# Tuning a minibinder against universal stress protein UspA

The target is universal stress protein UspA from Oxalobacteraceae.

Target sequence: MIMYRNILLCYDGTEEGRNALTEGADVALAMKARTHLLAILRSTGADLAVESPGAALLFDDHHGAVRVLREGVDWLKSRRIDAEGQLVFGDPASHIATCARALGSDLIVVGHHHRSRLARWWGEAEDALLLERAPCSILVAIAGTPAKP

Starting binder sequence: QALLFPPKFIIIIIEKEGKKWRPVALFFKDENGNWYPVAENFSREELRELLKNFDEETAEFLIKILFRR

Predicted structure:
């Protein structure tokens, strides 16, 4: 039986990321694994500027990103998982692989959803790139599409 | 055996062995949060049947990952 002892949970603040975090937390608890949270933000400028009156404050990109990281760490703590968090900006596949190697992770947990504005994060080339670069096993959490005829 | 409830989430664990991947576990999760393991050794056809209630992009993504050469 494969036992995971050092799990990297990847979180991007989206609903898909929260779903993956939830499922990854269940695995971490079941295996009593050491857990590290990687908060990954691709870009906050354009989305923040459109969605919030204060988002044009480029200086607040750091506060929004820190909030995403804290949200993830606090949520894990509420699930009885004391994980250290790390925040990165940029290409998810590169950051995930680098972080997993540095930490000695034996499982990477990520989400997938084709309809997100961030869908290209897991899109054509980026999905393949993570699989090529990952130094260990990957858990992919996939939310079902709401039932449609 | 047909599923009693439509799955809300699919969880796939992919193990890396050198430059190849293989699926080592497939679970689904229902609306109540119950996890049901699926046999680890499934064919492309069996997977396609399990995924027929998911959209085409998700199904193709999973098949691409699981059966990539």
């Amino acid at each position: 039986m494969i036992m995971y002892r050092n799990i990297l949970l990847c979180y991007d603040g989206t609903e898909e990321g929260r779903n993956a975090l939830t499922e990854g937390a269940d695995v971490a608890l079941a295996m009593k694994a050491r857990t590290h949270l990687l908060a990954i933000l691709r870009s906050t400028g354009a989305d923040l500027a459109v969605e919030s009156p204060g988002a044009a404050l480029l200086f607040d990109d750091h506060h929004g990103a820190v909030r995403v990281l804290r949200e993830g760490v606090d949520w894990l703590k509420s699930r009885r998982i004391d994980a250290e968090g790390q925040l990165v900006f940029g290409d998810p596949a590169s950051h995930i692989a680098t972080c997993a190697r540095a930490l000695g992770s034996d499982l990477i947990v990520v989400g997938h959803h084709h309809r997100s504005r961030l869908a290209r994060w897991w899109g054509e080339a980026e999905d393949a790139l993570l699989l090529e670069r990952a130094p260990c096993s990957i858990l992919v959490a996939i939310a079902g599409t709401p039932a449609k005829p | 055996q047909a599923l009693l409830f439509p799955p809300k989430f699919i969880i796939i664990i992919i193990e890396k062995e050198g430059k190849k991947w293989r699926p080592v576990a497939l679970f689904f999760k229902d609306e109540n949060g119950n996890w049901y393991p699926v046999a680890e050794n499934f064919s492309r056809e069996e997977l396609r049947e399990l995924l027929k209630n998911f959209d085409e992009e998700t199904a193709e993504f999973l098949i691409k990952i699981l059966f990539r050469r």

All structures and binding outcomes here are computed, not measured.

## 1. Ile10Thr

With the starting design as the baseline, Ile10Thr lowers predicted affinity. Ile10 sits in the binder's first strand and hydrogen bonds, backbone to backbone, with target Ile142. Threonine could make the same bond, yet the variant has no reliable docked structure. I would infer that the larger, nonpolar side chain helps hold the strand in place.

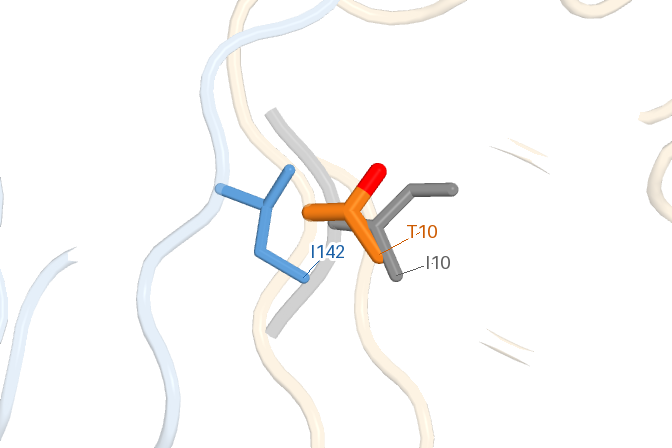
Ile10Thr beside target Ile142, with the old side chain in gray, the new one in orange and target residues in blue. In every panel, a dashed line is a polar contact in that particular model; the description keeps to bonds found in a majority of the models.

## 2. Ile13Leu

Taken on its own, Ile13Leu appears to disfavor binding in the model. Ile13, further along the same strand, rests against target Tyr4 and Leu139, whereas the leucine variant cannot be placed with confidence. Leucine is just as large but lacks branching at the beta carbon, so shape or strand preference may matter here.

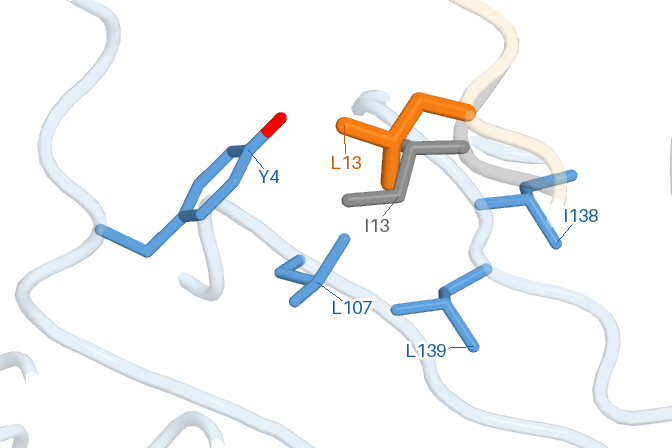
Ile13Leu with target Tyr4, Leu107, Ile138 and Leu139.

## 3. Ile12Val

Ile12Val hurts binding when evaluated computationally. The backbone of binder Ile12 pairs with target Val140, and with valine no dependable binding geometry emerges. Valine suits strands well and is only one carbon smaller, so the backbone contact alone does not explain the loss.

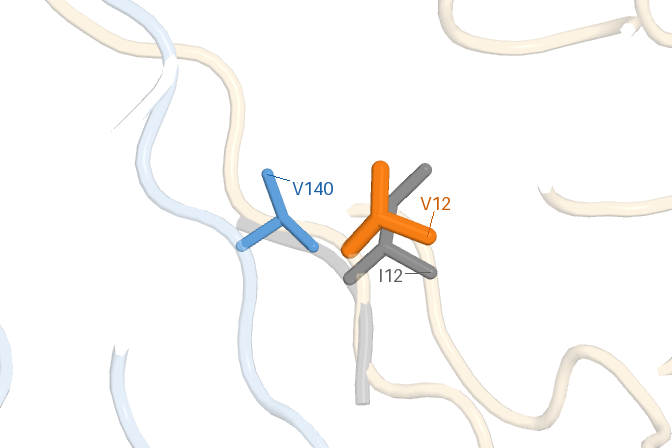
Ile12Val next to target Val140.

## 4. Ile13Val

Per the model, binding after Ile13Val moves downward. Valine keeps the beta branch but shortens the side chain that meets target Tyr4 and Leu139, and the docking becomes uncertain. Reduced nonpolar contact is a possible cost in this particular background. The starting sequence remains the working design.

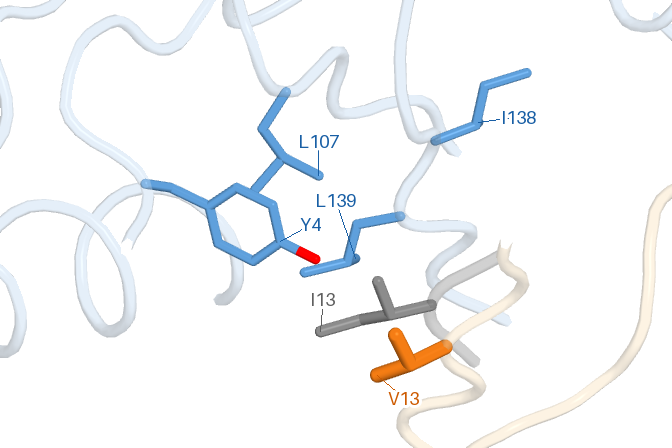
Ile13Val laid onto the earlier design's pose, with target Tyr4, Leu107, Ile138 and Leu139.

## 5. Phe61Tyr

Phe61Tyr is predicted to leave binding about unchanged. In the binder's second helix, Phe61 lies against target Trp122, while tyrosine contacts target His112 and Asp127 instead, more polar company for its hydroxyl. Binder Thr58 also reaches target Ile142, and binder Lys64 forms a salt bridge with target Glu124. The gains and the loss seem to cancel, and phenylalanine stays.

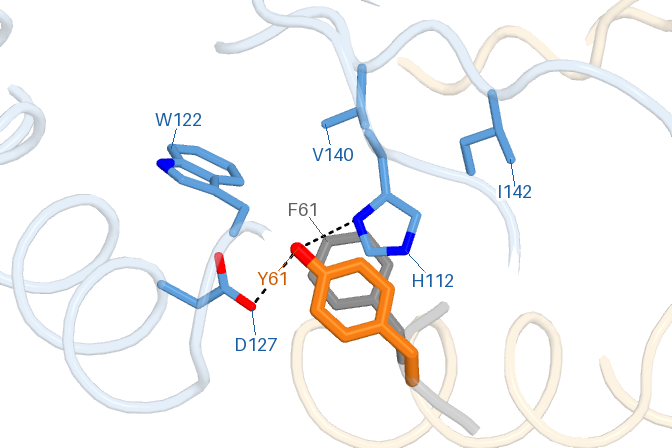
Phe61Tyr among target His112, Trp122, Asp127, Val140 and Ile142.

## 6. Glu15Arg

The Glu15Arg variant is expected to bind the target better. Glu15, in the binder's first strand, only grazes target Ile2 and Ser137, and arginine only brushes Ser137. Elsewhere, binder Phe54 gains contact with target Ile142, while binder Lys16 loses its hydrogen bond to the backbone of target Ala134.

The charge reversal may act indirectly, since the local contacts offer no clear explanation. Glu15Arg enters the working design.

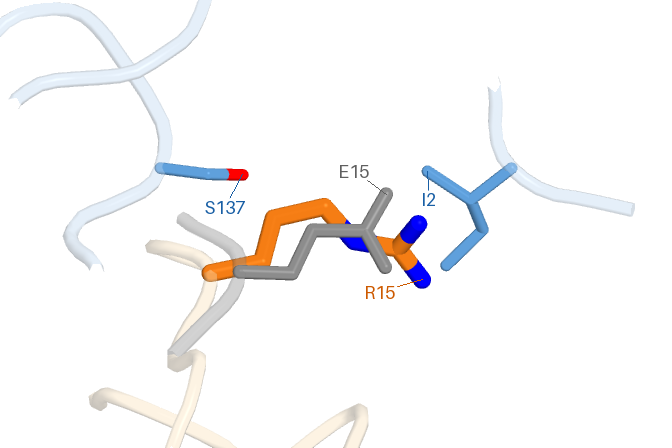
Glu15Arg near target Ile2 and Ser137.

## 7. Ile11Lys

Against the working design, Ile11Lys raises predicted affinity. Binder Ile11 lies against target Glu23 and Leu139, which puts a purely nonpolar group beside an acid. Lysine keeps the packing against Glu23 and adds a salt bridge to it, a plausible source of the gain.

The neighbors rearrange too. Binder Trp35 now touches and hydrogen bonds to Glu23, while binder Lys29 gives up its packing and salt bridge there, and binder Phe9 loses contact with target Asn19. The working design becomes Glu15Arg + Ile11Lys.

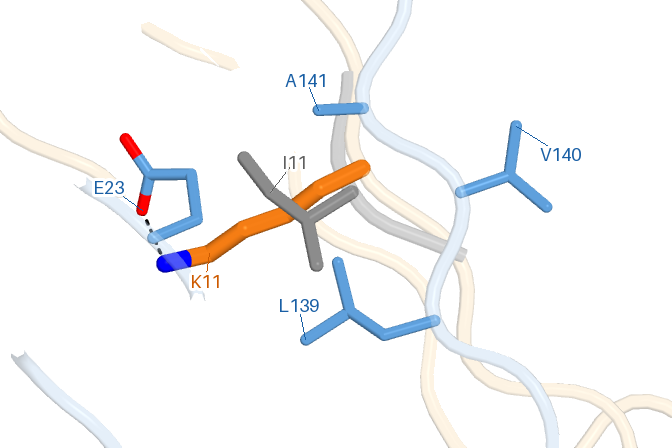
Ile11Lys with target Glu23, Leu139, Val140 and Ala141.

## 8. Ile13Lys

Ile13Lys appears to strongly disfavor binding in the calculations. The isoleucine's contacts with target Tyr4 and Leu139 give way to a complex the model cannot resolve. Binder position 11 has an acid to pair with, but position 13 faces a largely nonpolar patch, where a charge is probably costly to bury.

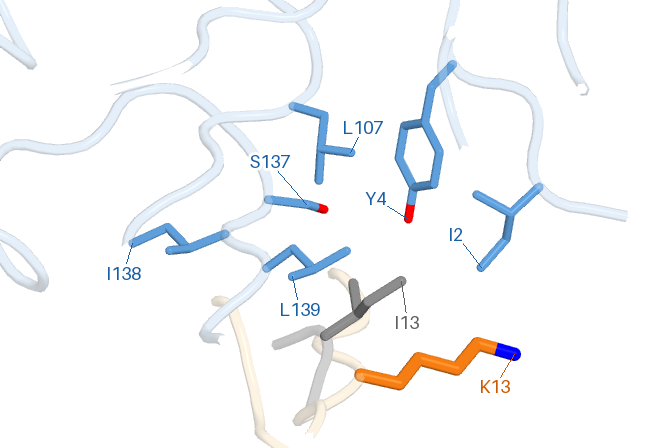
Ile13Lys laid onto the earlier design's pose, with target Ile2, Tyr4, Leu107, Ser137, Ile138 and Leu139.

## 9. Ile13Val

Evaluated on top of Glu15Arg + Ile11Lys, Ile13Val hurts predicted binding badly. Ile13 still contacts target Tyr4 and Leu139 in the working design, and the valine variant again lacks a trustworthy bound arrangement. The two adopted substitutions evidently do not make up for the shorter side chain.

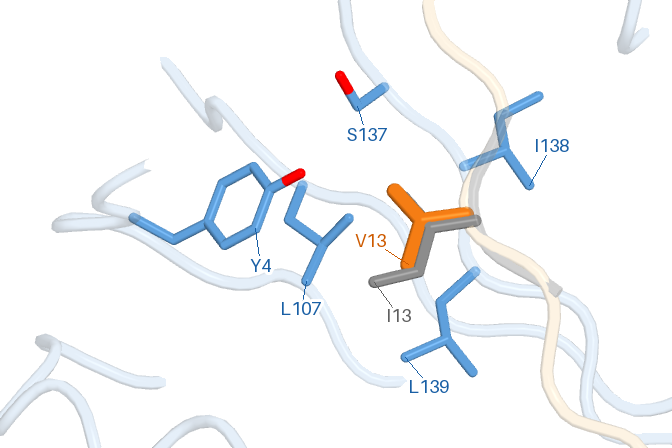
Ile13Val with target Tyr4, Leu107, Ser137, Ile138 and Leu139.

## 10. Lys11Tyr

Modelled binding after Lys11Tyr moves sharply downward. Tyrosine hydrogen bonds to target Glu23 and lies against both it and target Ala141, but the salt bridge is gone, as is binder Trp35's hydrogen bond to Glu23.

The whole binder shifts, bringing its Lys29 into a salt bridge with target Asp26, its Phe61 onto target Leu118 and its Ile65 onto target Trp122. These new contacts do not compensate, which suggests that a bulky neutral ring is a poor replacement for lysine's flexible, charged chain.

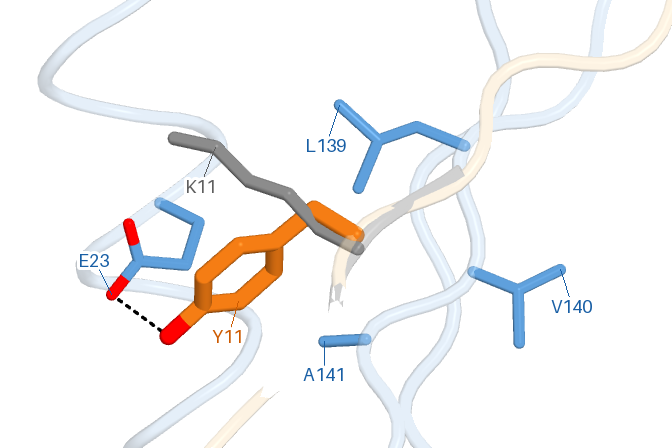
Lys11Tyr with target Glu23, Leu139, Val140 and Ala141.

## 11. Leu62Ile

Leu62Ile is predicted to strengthen binding. Both side chains reach from the binder's second helix to target Ile142, and binder Phe61 now joins that contact.

Further away, binder Ile14 trades side-chain contact with target Ile138 for target Leu131. The hydrogen bond to Leu131's backbone passes from binder Trp21 to binder Lys16, and Trp21 loses contact with target Ala134. The altered branching may seat the binder more snugly, though no single contact can take the credit. The working design is now Glu15Arg + Ile11Lys + Leu62Ile.

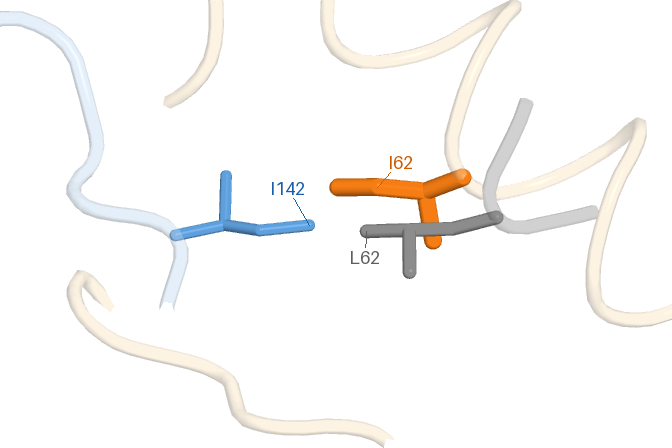
Leu62Ile against target Ile142.

## 12. Asp55Ser

The Asp55Ser variant is computed to bind about as well as the working design. Asp55, in a binder loop, has a backbone-mediated hydrogen bond with target Thr145, whereas serine makes only glancing contact with Thr145 and target His114. Neither that bond nor the negative charge seems essential. Aspartate is retained.

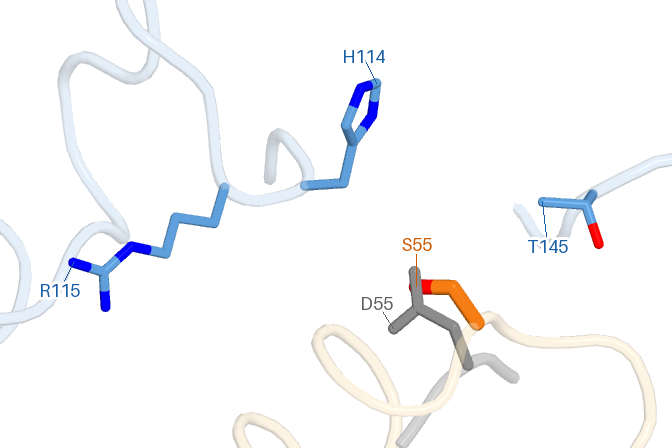
Asp55Ser near target His114, Arg115 and Thr145.

## 13. Ile10Thr

With the updated working design as the baseline, Ile10Thr greatly lowers predicted affinity. Binder Ile10 still pairs with the backbone of target Ile142, and threonine again leaves the binder's placement in doubt. Both residues are beta-branched, so the result in two backgrounds points to a need for nonpolar bulk.

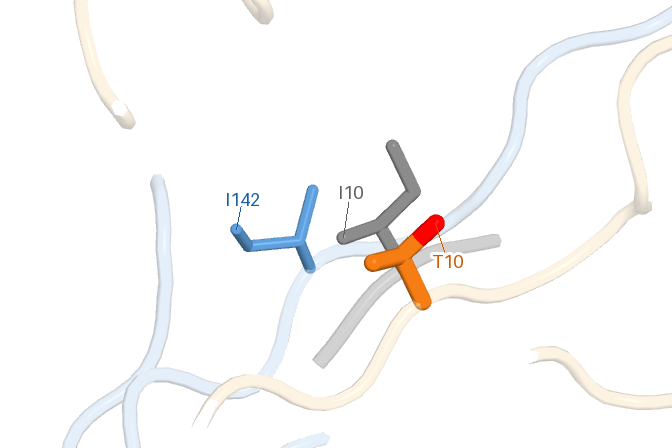
Ile10Thr beside target Ile142.

## 14. Phe54Ser

On its own, Phe54Ser appears highly unfavorable for modelled binding. From its binder loop, Phe54 spreads across target Ile142, Ala143 and Gly144, and with serine no convincing complex is found. A small polar side chain cannot cover that surface, so the ring probably serves as an anchor.

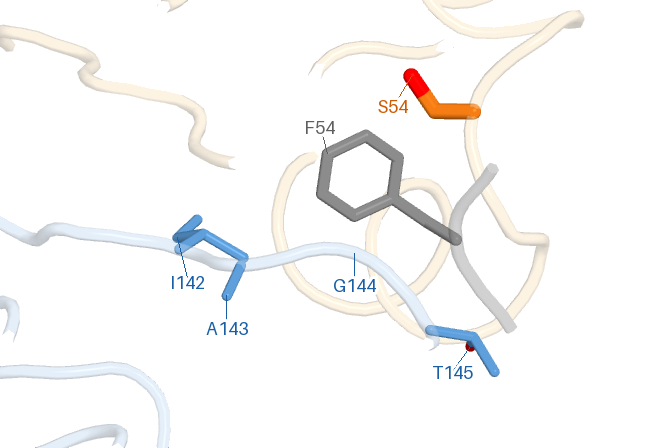
Phe54Ser laid onto the earlier design's pose, with target Ile142, Ala143, Gly144 and Thr145.

## 15. Lys29Arg

In the calculations, Lys29Arg neither helps nor hurts binding appreciably. Lys29, on the binder's second strand, no longer has a consistent target partner, and arginine just skims target Glu23. With binder Lys11 and Trp35 already engaging that acid, there may be little left to gain. Lysine stays.

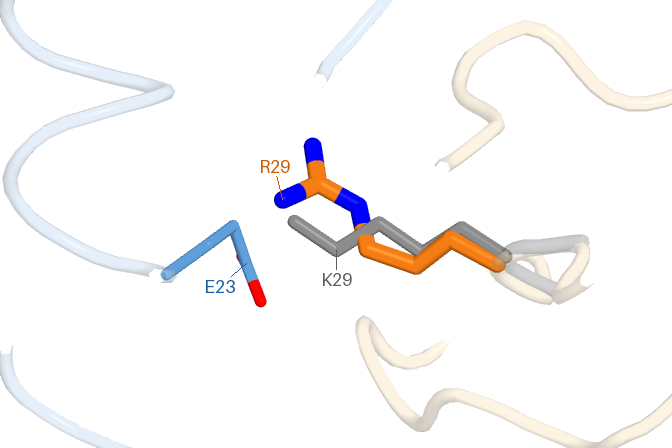
Lys29Arg near target Glu23.

## 16. Ile13Val

Per the model, binding after Ile13Val moves neither up nor down to any real extent in the current working design. Isoleucine and valine both contact target Leu139, and binder Asp55 picks up a contact with target His114.

The background differs from that of variant 9 only by Leu62Ile, so tolerance at binder position 13 depends on context. Ile13 no longer leans on target Tyr4 here, which may make its extra carbon dispensable. Valine brings no advantage, so isoleucine is kept.

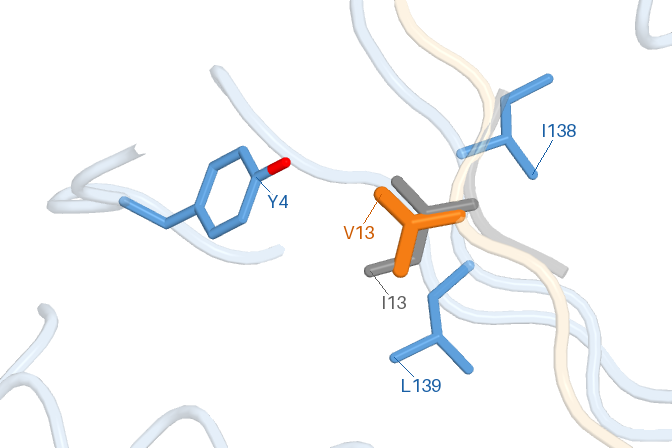
Ile13Val with target Tyr4, Ile138 and Leu139.

## 17. Lys11Arg

Lys11Arg is predicted to weaken binding. Here binder Lys11 rests against target Glu23 and Leu139 and forms a salt bridge with Glu23. Arginine keeps the Leu139 contact and bridges to both Glu23 and target Asp26, but no longer packs against Glu23. Binder Ile14 also gains contact with target Trp122.

Extra charge pairing is therefore no guarantee of improvement. Lysine's slimmer end may simply fit this site better than a broad guanidinium group.

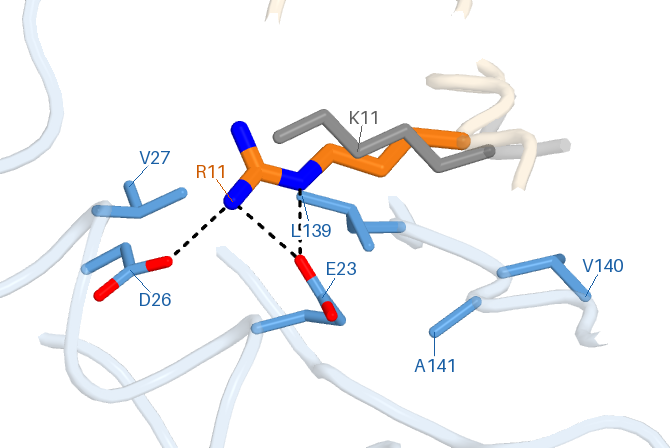
Lys11Arg with target Glu23, Asp26, Val27, Leu139, Val140 and Ala141.

## 18. Phe54Tyr

The Phe54Tyr variant is expected to bind far worse. Phenylalanine covers target Ile142, Ala143 and Gly144, while the tyrosine variant has no well-defined docking mode. The only addition is a hydroxyl, which may crowd the site or be buried without a partner. Together with the serine result, this suggests that the position needs a fully nonpolar side chain of about phenylalanine's size.

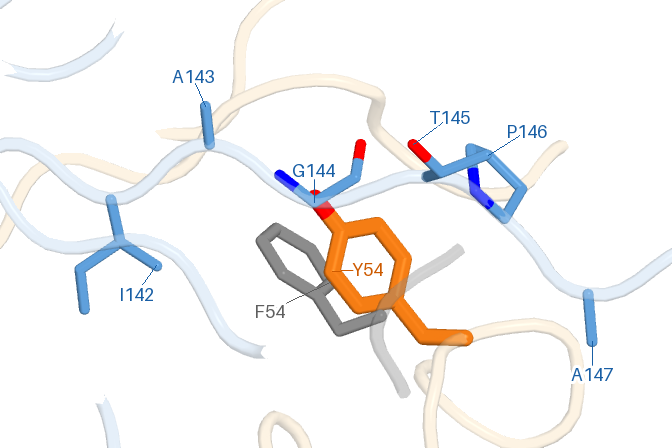
Phe54Tyr with target Ile142, Ala143, Gly144, Thr145, Pro146 and Ala147.

## What the predictions favor against UspA

The best design overall is Ile11Lys + Glu15Arg + Leu62Ile. It is predicted to bind far better than the starting design, with a confidently modelled interface.

Final binder sequence: QALLFPPKFIKIIIRKEGKKWRPVALFFKDENGNWYPVAENFSREELRELLKNFDEETAEFIIKILFRR

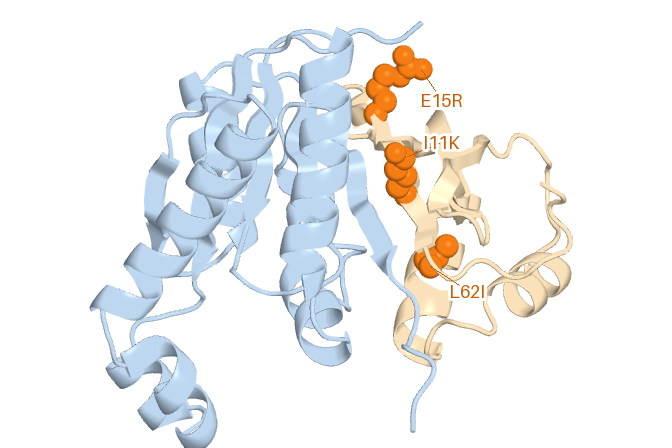
The whole final complex, with the target in pale blue, the binder in pale orange and the side chains that differ from the start as orange spheres.

The modelled interface is built on strand pairing: binder Lys8, Ile10, Ile12 and Ile14 hydrogen bond through their backbones to target Gly144, Ile142, Val140 and Ile138, respectively. Side chains still matter along this stretch. The predictions favor isoleucine over threonine at binder position 10 and over valine at 12. Isoleucine is also the safest choice at 13, against target Leu139, where leucine and lysine fare poorly and valine is tolerated in only one background.

At target Glu23, the preferred partner is lysine at binder position 11, supported by binder Trp35. Isoleucine, arginine and especially tyrosine do less well there. Arginine is favored over glutamate at binder position 15, although it hardly contacts the target.

Around target Ile142, the predictions favor well-fitted nonpolar side chains: phenylalanine at binder position 54 and isoleucine at 62, alongside an aromatic ring at 61. Binder positions 29, 55 and 61 each accept the conservative or small polar replacement tried. The changes most worth avoiding are serine or tyrosine at binder position 54, threonine at 10, tyrosine at 11 and lysine at 13.